Client: The target is type III secretion specific chlamydia chaperone 2, from Chlamydiia: MFTTEEKKLLQTALGEIGKRIKSDQPLNKDFSNEDLSVLYSLAYNLYLSGDYDQAKEIFHQLVLSKPLKQKYWLGLGACLQLEKEYEQALKAWGMASILDGYDPLPHFHAAECNFALNDYEQGWEALKASKKLLTSNHHQLSAKVAQLETYYKNEAEEGA

My starting design is a 71-residue minibinder: NIEEYEDKLFDKLADYALKMGIELADKIVDDDDDLTEETFEEIEEFSEEHVEEIEEFIDEALEEYEEEEEE

The predicted pose of the binder on its target:
């Protein structure tokens, strides 16, 4: 729960973000919707080429411009996680999960991050959530969920 | 400056989203049985409520900002 001072600060900043979202304008006045599309393509190509640090910076600007667009948070989370910034990646995965409550993918990546941070309780919780949201349309993710489950189940038995 | 201010508030919004993402995961897992239609309805309501809460917060802050600008 936010303190009174934190609520006021958040309210002021969300007011500025809301003006840009409601006007369908980026938070940076220099970026049009077409510029955002170009920036997304650039960030995605940088991500594919392994330049996660530069891709992360662009995705950060994209989420500031359109904070309710899940794909921007997914891109940011992926870059942060690949740079091993797991605590920050968990924040992006958290936003992605709220923006589409049926999506198992952010929960799977949150599990990976929590396990990497040695928070096995939260890691198992997130992995179970991902598993429960799986449908028949998630063939590749279902396999990854099973692999991760098996790996950390074996780790727990060996550590005991 | 405005960029520094935006970055600080981005971090606080992200912290809020992390907490709510954990709560969503807890709701999904709390039922030991397979997800039911009732559980999916609760997930949908949770997601919509929190997105709407953020949007309402933005709307209220925008109204206050616009009133201050007119002065």
């Amino acid at each position: 729960m936010f303190t009174t001072e934190e609520k006021k600060l958040l309210q002021t900043a969300l007011g500025e973000i809301g003006k840009r979202i409601k006007s369908d304008q980026p938070l940076n006045k220099d970026f049009s919707n077409e510029d955002l599309s170009v920036l997304y393509s650039l960030a995605y190509n940088l991500y594919l080429s392994g330049d996660y640090d530069q891709a992360k910076e662009i995705f950060h600007q994209l989420v500031l411009s359109k904070p309710l667009k899940q794909k921007y948070w997914l891109g940011l989370g992926a870059c942060l996680q690949l740079e091993k910034e797991y605590e920050q990646a968990l924040k992006a995965w958290g936003m992605a999960s709220i923006l589409d409550g049926y999506d198992p993918l952010p929960h799977f990546h949150a599990a990976e991050c929590n396990f990497a941070l040695n928070d096995y309780e939260q890691g198992w919780e997130a992995l179970k959530a991902s598993k429960k949201l799986l449908t028949s349309n998630h063939h590749q993710l279902s396999a990854k969920v099973a692999q991760l489950e098996t790996y950390y189940k074996n780790e727990a038995e060996e550590g005991a | 400056n405005i960029e520094e201010y935006e970055d600080k508030l981005f971090d606080k919004l992200a912290d809020y989203a992390l907490k709510m993402g954990i709560e969503l995961a807890d709701k999904i897992v709390d039922d030991d049985d397979d997800l039911t239609e009732e559980t999916f309805e609760e997930i949908e309501e949770f997601s919509e409520e929190h997105v709407e809460e953020i949007e309402e917060f933005i709307d209220e802050a925008l109204e206050e900002y616009e009133e201050e600008e007119e002065e």

Where does it sit?

Consultant: Its two helices lie across a mostly helical target surface, from a hydrophobic patch around Val63 and Trp73, past Met95 and Ile98, to Tyr102 and Lys132. All structures and binding effects here are predicted, and none is measured. Each step mutates the template, the best binder so far.

Client: What does Phe10→Tyr + Val29→His do?

Consultant: It is predicted to bind far more weakly. In the template, Phe10 fills the target's Trp73 patch and Val29 rests against target Glu125, Lys128 and Ala129. The variant has no reliable pose, and either mutation could be responsible.

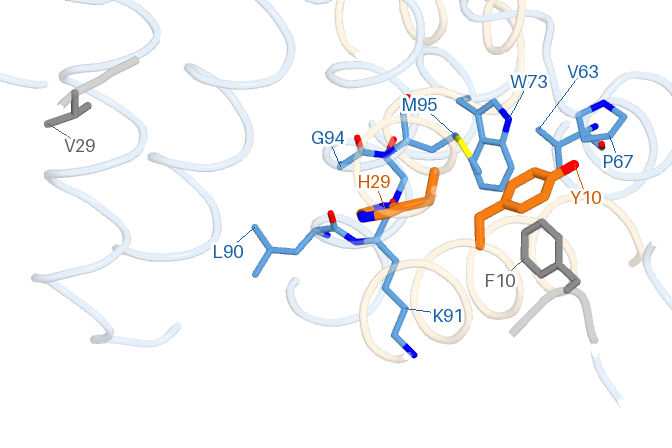
Phe10→Tyr + Val29→His overlaid on the template's pose near target Val63, Trp73 and Met95, with old side chains gray, new ones orange and target residues blue. Here and below, any dashes link polar atoms that lie close in one sampled model; a bond that most other predictions lack is treated as absent in the text.

Client: And Glu6→Lys + Val29→His?

Consultant: The calculation strongly disfavors it, again without a dependable pose. Lysine cannot keep Glu6's salt bridge to target Arg20. Still, both steps share His29, which suggests that a bulkier, polar ring suits Val29's place poorly.

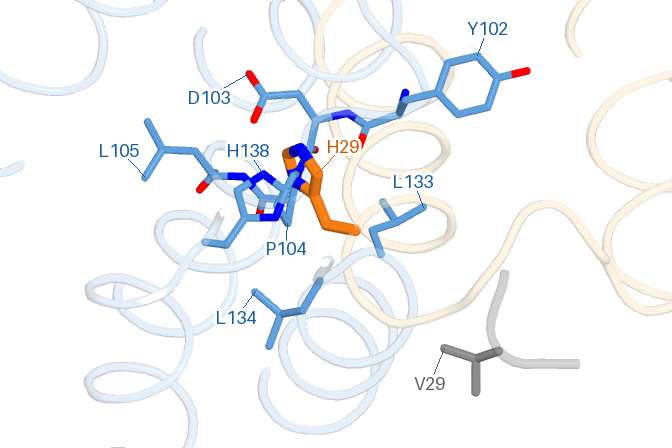
Val29→His overlaid on the template's pose near target Tyr102, Pro104 and Leu133.

Client: What about Phe40→Asn + Leu62→Asp?

Consultant: Expect a weaker binder, with an uncertain pose. Phe40 lies against target Tyr102, and Leu62 against target Lys19 and Lys22. Smaller polar side chains may give up that packing.

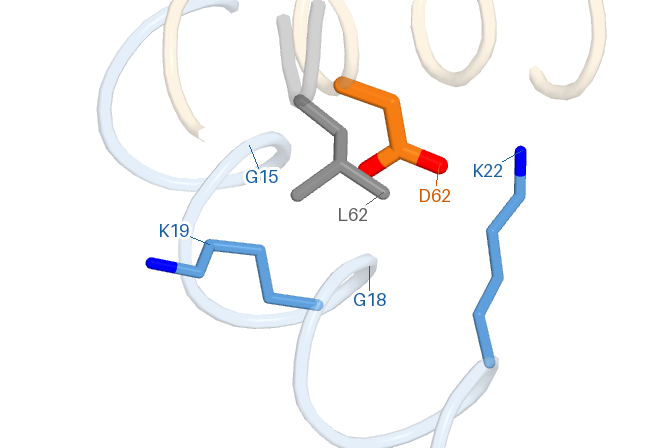
Leu62→Asp overlaid on the template's pose near target Lys19 and Lys22.

Client: Ile58→Leu + Ala61→Thr?

Consultant: This is predicted to be harmless, with no clear gain. The binder shifts: position 58 trades target Leu14 and Gly18 for Ile21, and position 61 lets go of target Gln11 and Leu14. New contacts, including binder Leu13 against target Trp73, may offset the losses. The template stays.

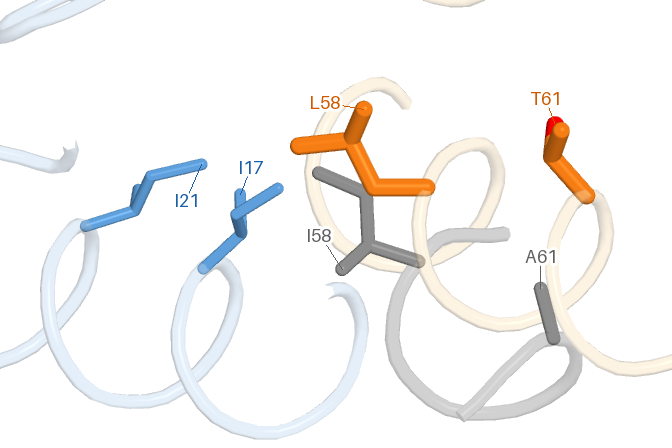
Ile58→Leu + Ala61→Thr near target Ile17 and Ile21, with the old binder overlaid on the new pose.

Client: How does Phe10→Tyr + Ala17→Gly fare?

Consultant: It is predicted to bind far more tightly and becomes the template. Tyr10 keeps target His60, Val63 and Trp73 and exchanges Leu64 for Leu76. Ala17 packed against target Met95, whereas Gly17 only grazes it. The pose shifts, bringing binder Glu6 and Leu9 onto target Leu64, and binder Leu13 onto target Pro67. Losing a methyl group may let the helix settle better, though neither mutation is isolated.

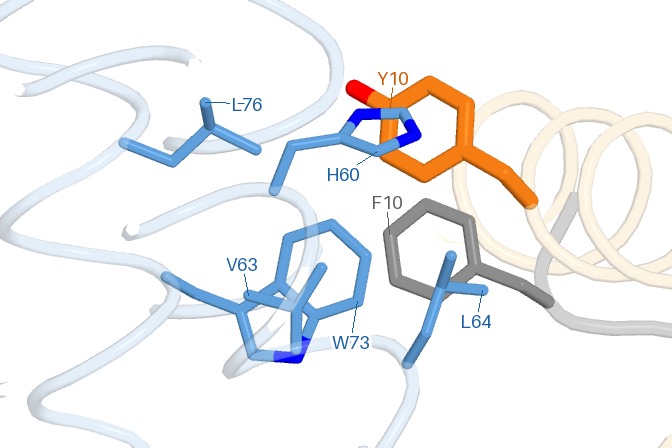
Phe10→Tyr among target His60, Val63, Leu64, Trp73 and Leu76.

Client: Leu13→Asp + Gly17→Leu?

Consultant: That is predicted to be very harmful, leaving no trustworthy pose. Leu13 sits among target Pro67, Trp73 and Met95, an oily setting for a carboxylate. Leucine at 17 may also crowd target Gly94 and Met95.

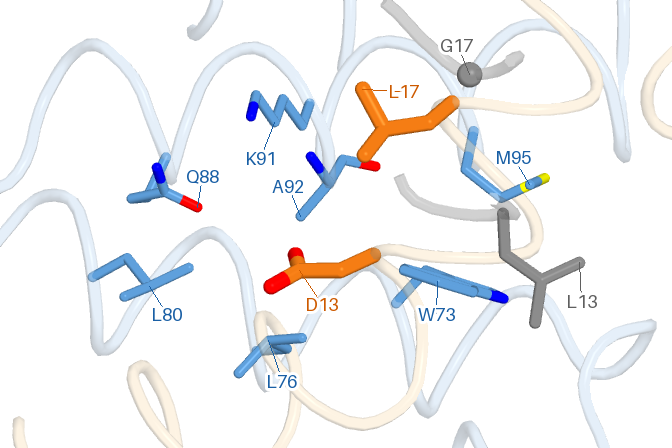
Leu13→Asp + Gly17→Leu overlaid on the template's pose near target Trp73, Lys91 and Met95.

Client: What happens with Ala14→Asp + Leu35→Asn?

Consultant: Binding is expected to be much weaker, and the pose is unresolved. Ala14 packs against target Lys91, and Leu35 against target Lys132. Aspartate beside lysine sounds attractive, but these contacts may depend on the lysines' hydrocarbon stems, which favor nonpolar partners.

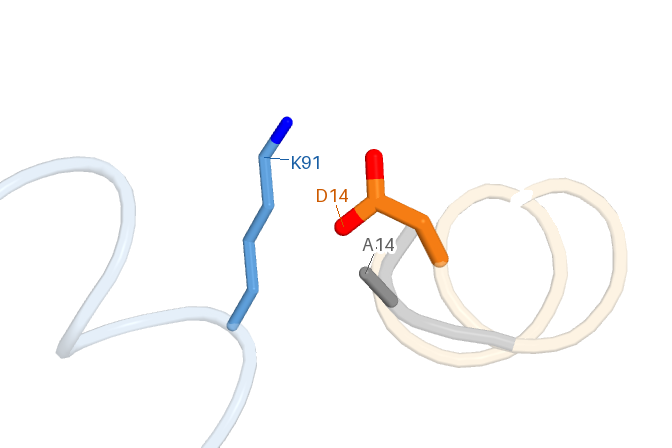
Ala14→Asp overlaid on the template's pose beside target Lys91.

Client: Gly17→Leu + Asp26→Asn?

Consultant: It is heavily disfavored by the calculation, with no settled pose. Asn26 should relieve Asp26's repulsion with target Glu125, so suspicion falls on Leu17. Both variants carrying it do badly, consistent with little room beside target Gly94 and Met95.

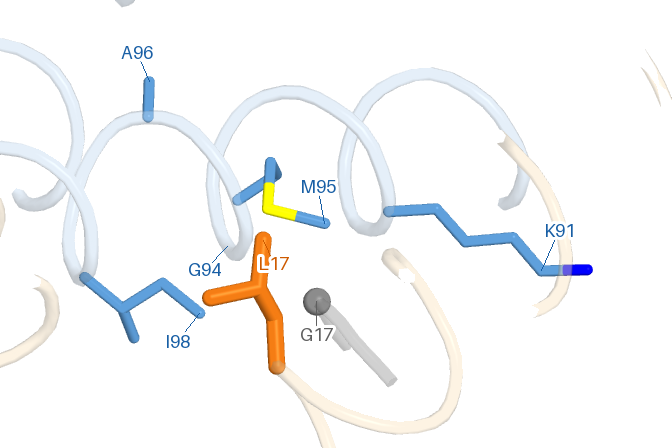
Gly17→Leu overlaid on the template's pose near target Lys91, Gly94 and Met95.

Client: And Phe40→Lys + Phe46→His?

Consultant: The calculation favors this pair, so both carry forward. Lys40 packs against target Tyr102 as Phe40 did, now with a backbone hydrogen bond too. Phe46 only brushed target Ile98, and His46 has no lasting contact. Binder Tyr5 also gains a hydrogen bond to target Asn28. The added bonds may explain the result.

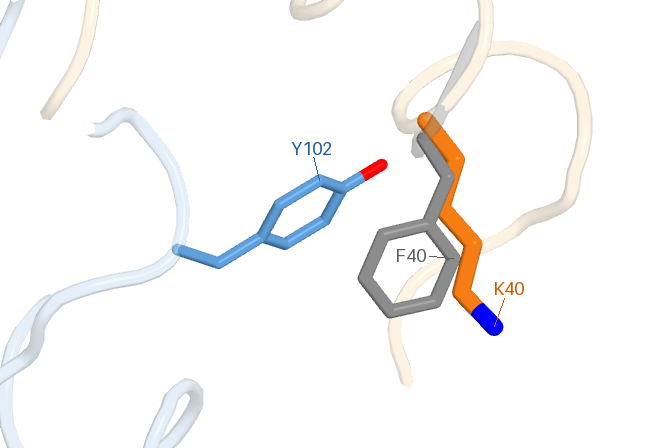
Phe40→Lys beside target Tyr102.

Client: Leu24→Ala + Lys40→Met?

Consultant: A much weaker binder is expected. Leu24 reaches target Ser97, Ile98 and His107, while alanine scarcely reaches His107, probably leaving a gap. Met40 still touches target Tyr102, but the hydrogen bond goes. Binder Ile2 and Tyr5 also leave target Pro26.

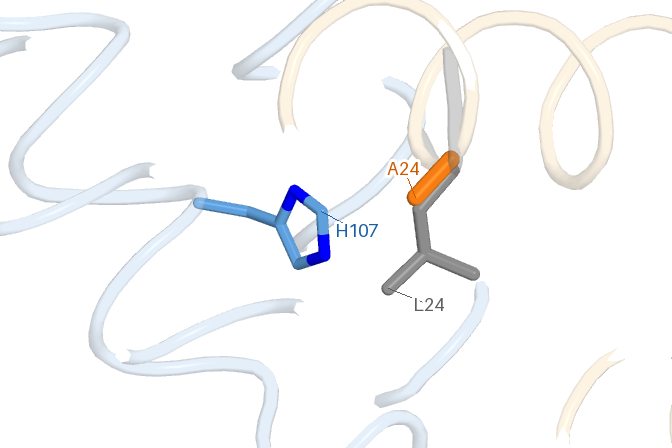
Leu24→Ala near target His107, with the old binder overlaid on the new pose.

Client: What of Gly21→Leu + Ile22→Asn?

Consultant: It is predicted to bind much more weakly. Gly21 skims target Gly94, Ser97, Ile98 and His107, whereas Leu21 presses on Gly94 and Ala110. Position 22 remains marginal to target Gln122. Binder Ile2 and Tyr5 again lose target Pro26, so the added bulk may lever the helix out of place.

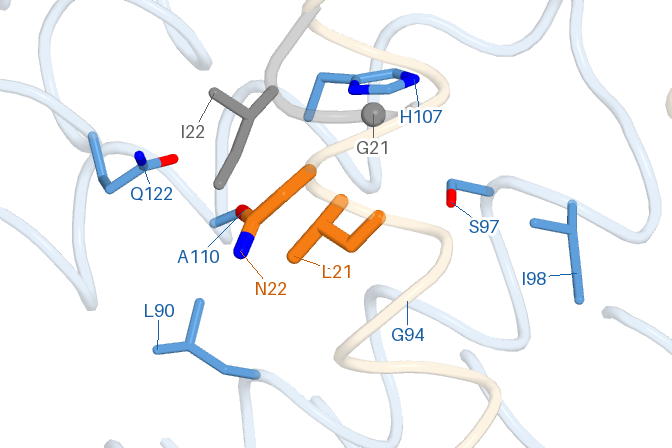
Gly21→Leu + Ile22→Asn near target Gly94, Ala110 and Gln122.

Client: Tyr10→Phe + Asp26→Lys?

Consultant: Predicted binding is about unchanged, and the template stays. Phe10 touches the same target residues as Tyr10, so the hydroxyl looks dispensable here. Lys26 replaces the repulsion with packing against target Glu125, but binder Tyr5 and Tyr65 lose hydrogen bonds. Opposing effects could be cancelling.

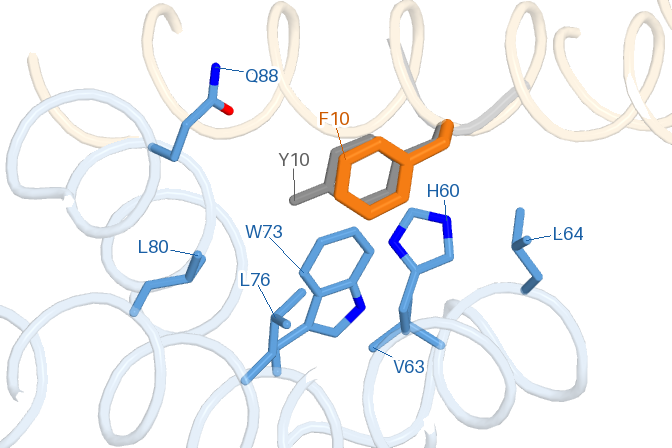
Tyr10→Phe among target His60, Val63, Trp73 and Leu76.

Client: How about Glu6→Gln + Leu24→Met?

Consultant: The prediction is that it does great harm. Gln6 keeps Glu6's contact with target Leu64, but Met24 holds only target Ile98, losing Ser97 and His107. Binder Ile2 and Tyr5 leave target Pro26 as well. Together with the alanine result, this suggests position 24 needs leucine's branched shape.

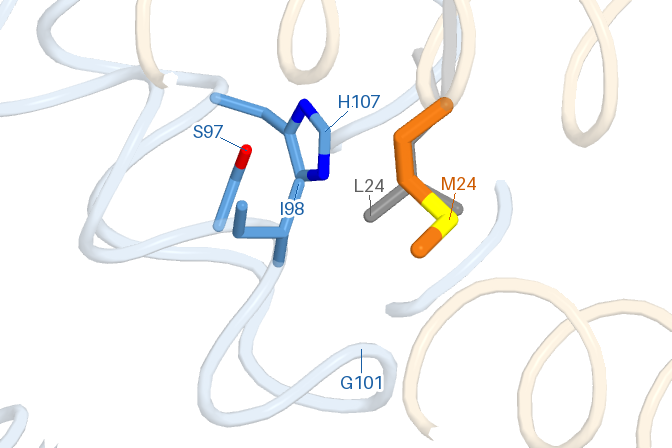
Leu24→Met near target Ser97, Ile98 and His107, with the old binder overlaid on the new pose.

Client: Asp32→Arg + Leu62→Phe?

Consultant: It is expected to be a far weaker binder, with no credible pose. Asp32 makes a backbone hydrogen bond with target Lys132, and Leu62 now rests on target Pro26. Arginine might repel that lysine, or phenylalanine might be too large; the two cannot be separated.

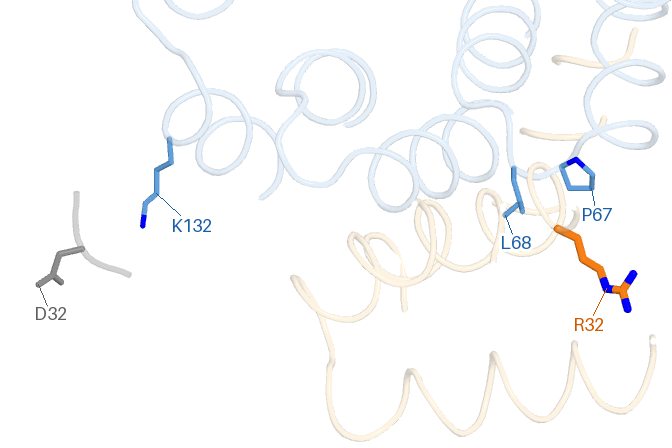
Asp32→Arg overlaid on the template's pose, with target Pro67, Leu68 and Lys132 drawn.

Client: Tyr5→Phe + Tyr10→Phe?

Consultant: This is predicted to bind more weakly. Phe5 keeps target Pro26 and adds Leu27, but cannot hydrogen-bond to Asn28. Phe10 again preserves Tyr10's contacts. That points tentatively to Tyr5's hydroxyl, although the same bond vanished earlier without a net cost.

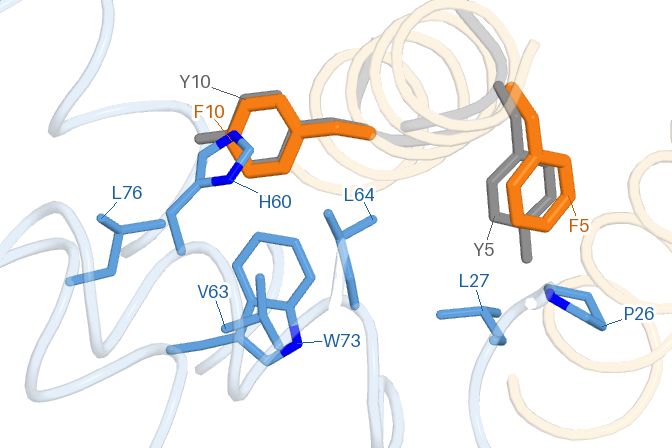
Tyr5→Phe + Tyr10→Phe near target Pro26, Leu27, Val63 and Trp73.

Client: And Glu6→Lys + Ile58→Gln?

Consultant: The pair is predicted to be helpful and becomes the template. Glu6 touched target Leu64; Lys6 also packs against Leu27 and hydrogen-bonds to Gln61. Gln58 keeps Ile58's contact with target Pro67, which binder Ile54 now joins. Lysine's long stem and polar tip plausibly suit this spot. Its earlier poor showing came with His29, on a template where Glu6 paired with target Arg20.

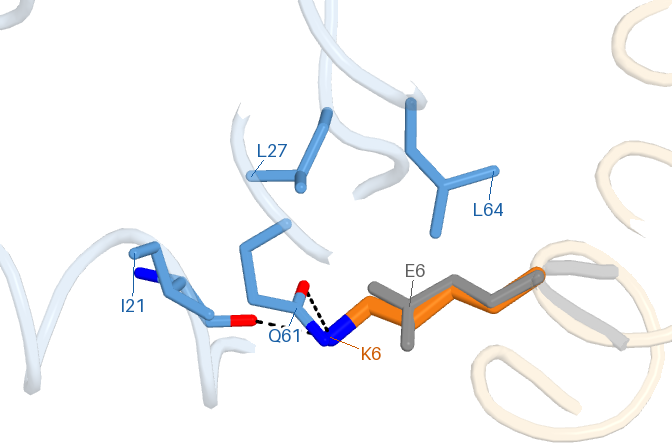
Glu6→Lys near target Ile21, Leu27, Gln61 and Leu64.

Client: Which design is best overall?

Consultant: That template, carrying Glu6→Lys + Phe10→Tyr + Ala17→Gly + Phe40→Lys + Phe46→His + Ile58→Gln. It has a confidently modelled interface and is predicted to bind far more tightly than the starting design: NIEEYKDKLYDKLADYGLKMGIELADKIVDDDDDLTEETKEEIEEHSEEHVEEIEEFQDEALEEYEEEEEE

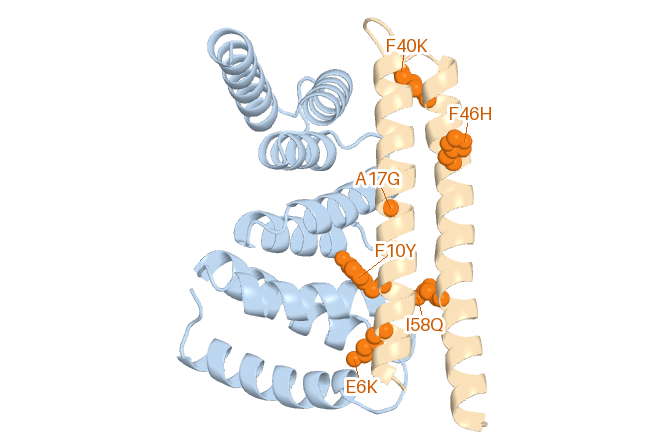
The final complex, with the target pale blue, the binder pale orange and the side chains that differ from the start as orange spheres.

Client: So what does this target want from a binder?

Consultant: The predictions favor a first helix that fits closely. It needs an aromatic ring at position 10 for the target's Trp73 patch, leucine at 13 against target Pro67 and Met95, and leucine at 24 against target Ile98 and His107. Between these, small residues are favored: alanine at 14 and glycine at 17 and 21. Valine suits 29, beside target Ala129.

Around that core, the favored designs combine packing with hydrogen bonds: binder Lys6 at target Leu64 and Gln61, binder Lys40 at target Tyr102, and binder Tyr5 at target Pro26, though its bond to Asn28 is absent from the final model.

The predictions argue against bulk at binder positions 17 and 21, aspartate at 13 or 14, histidine at 29, and replacing Leu24 or Leu62. Since every mutation comes paired with another, these preferences are inferences, best supported where different pairs agree.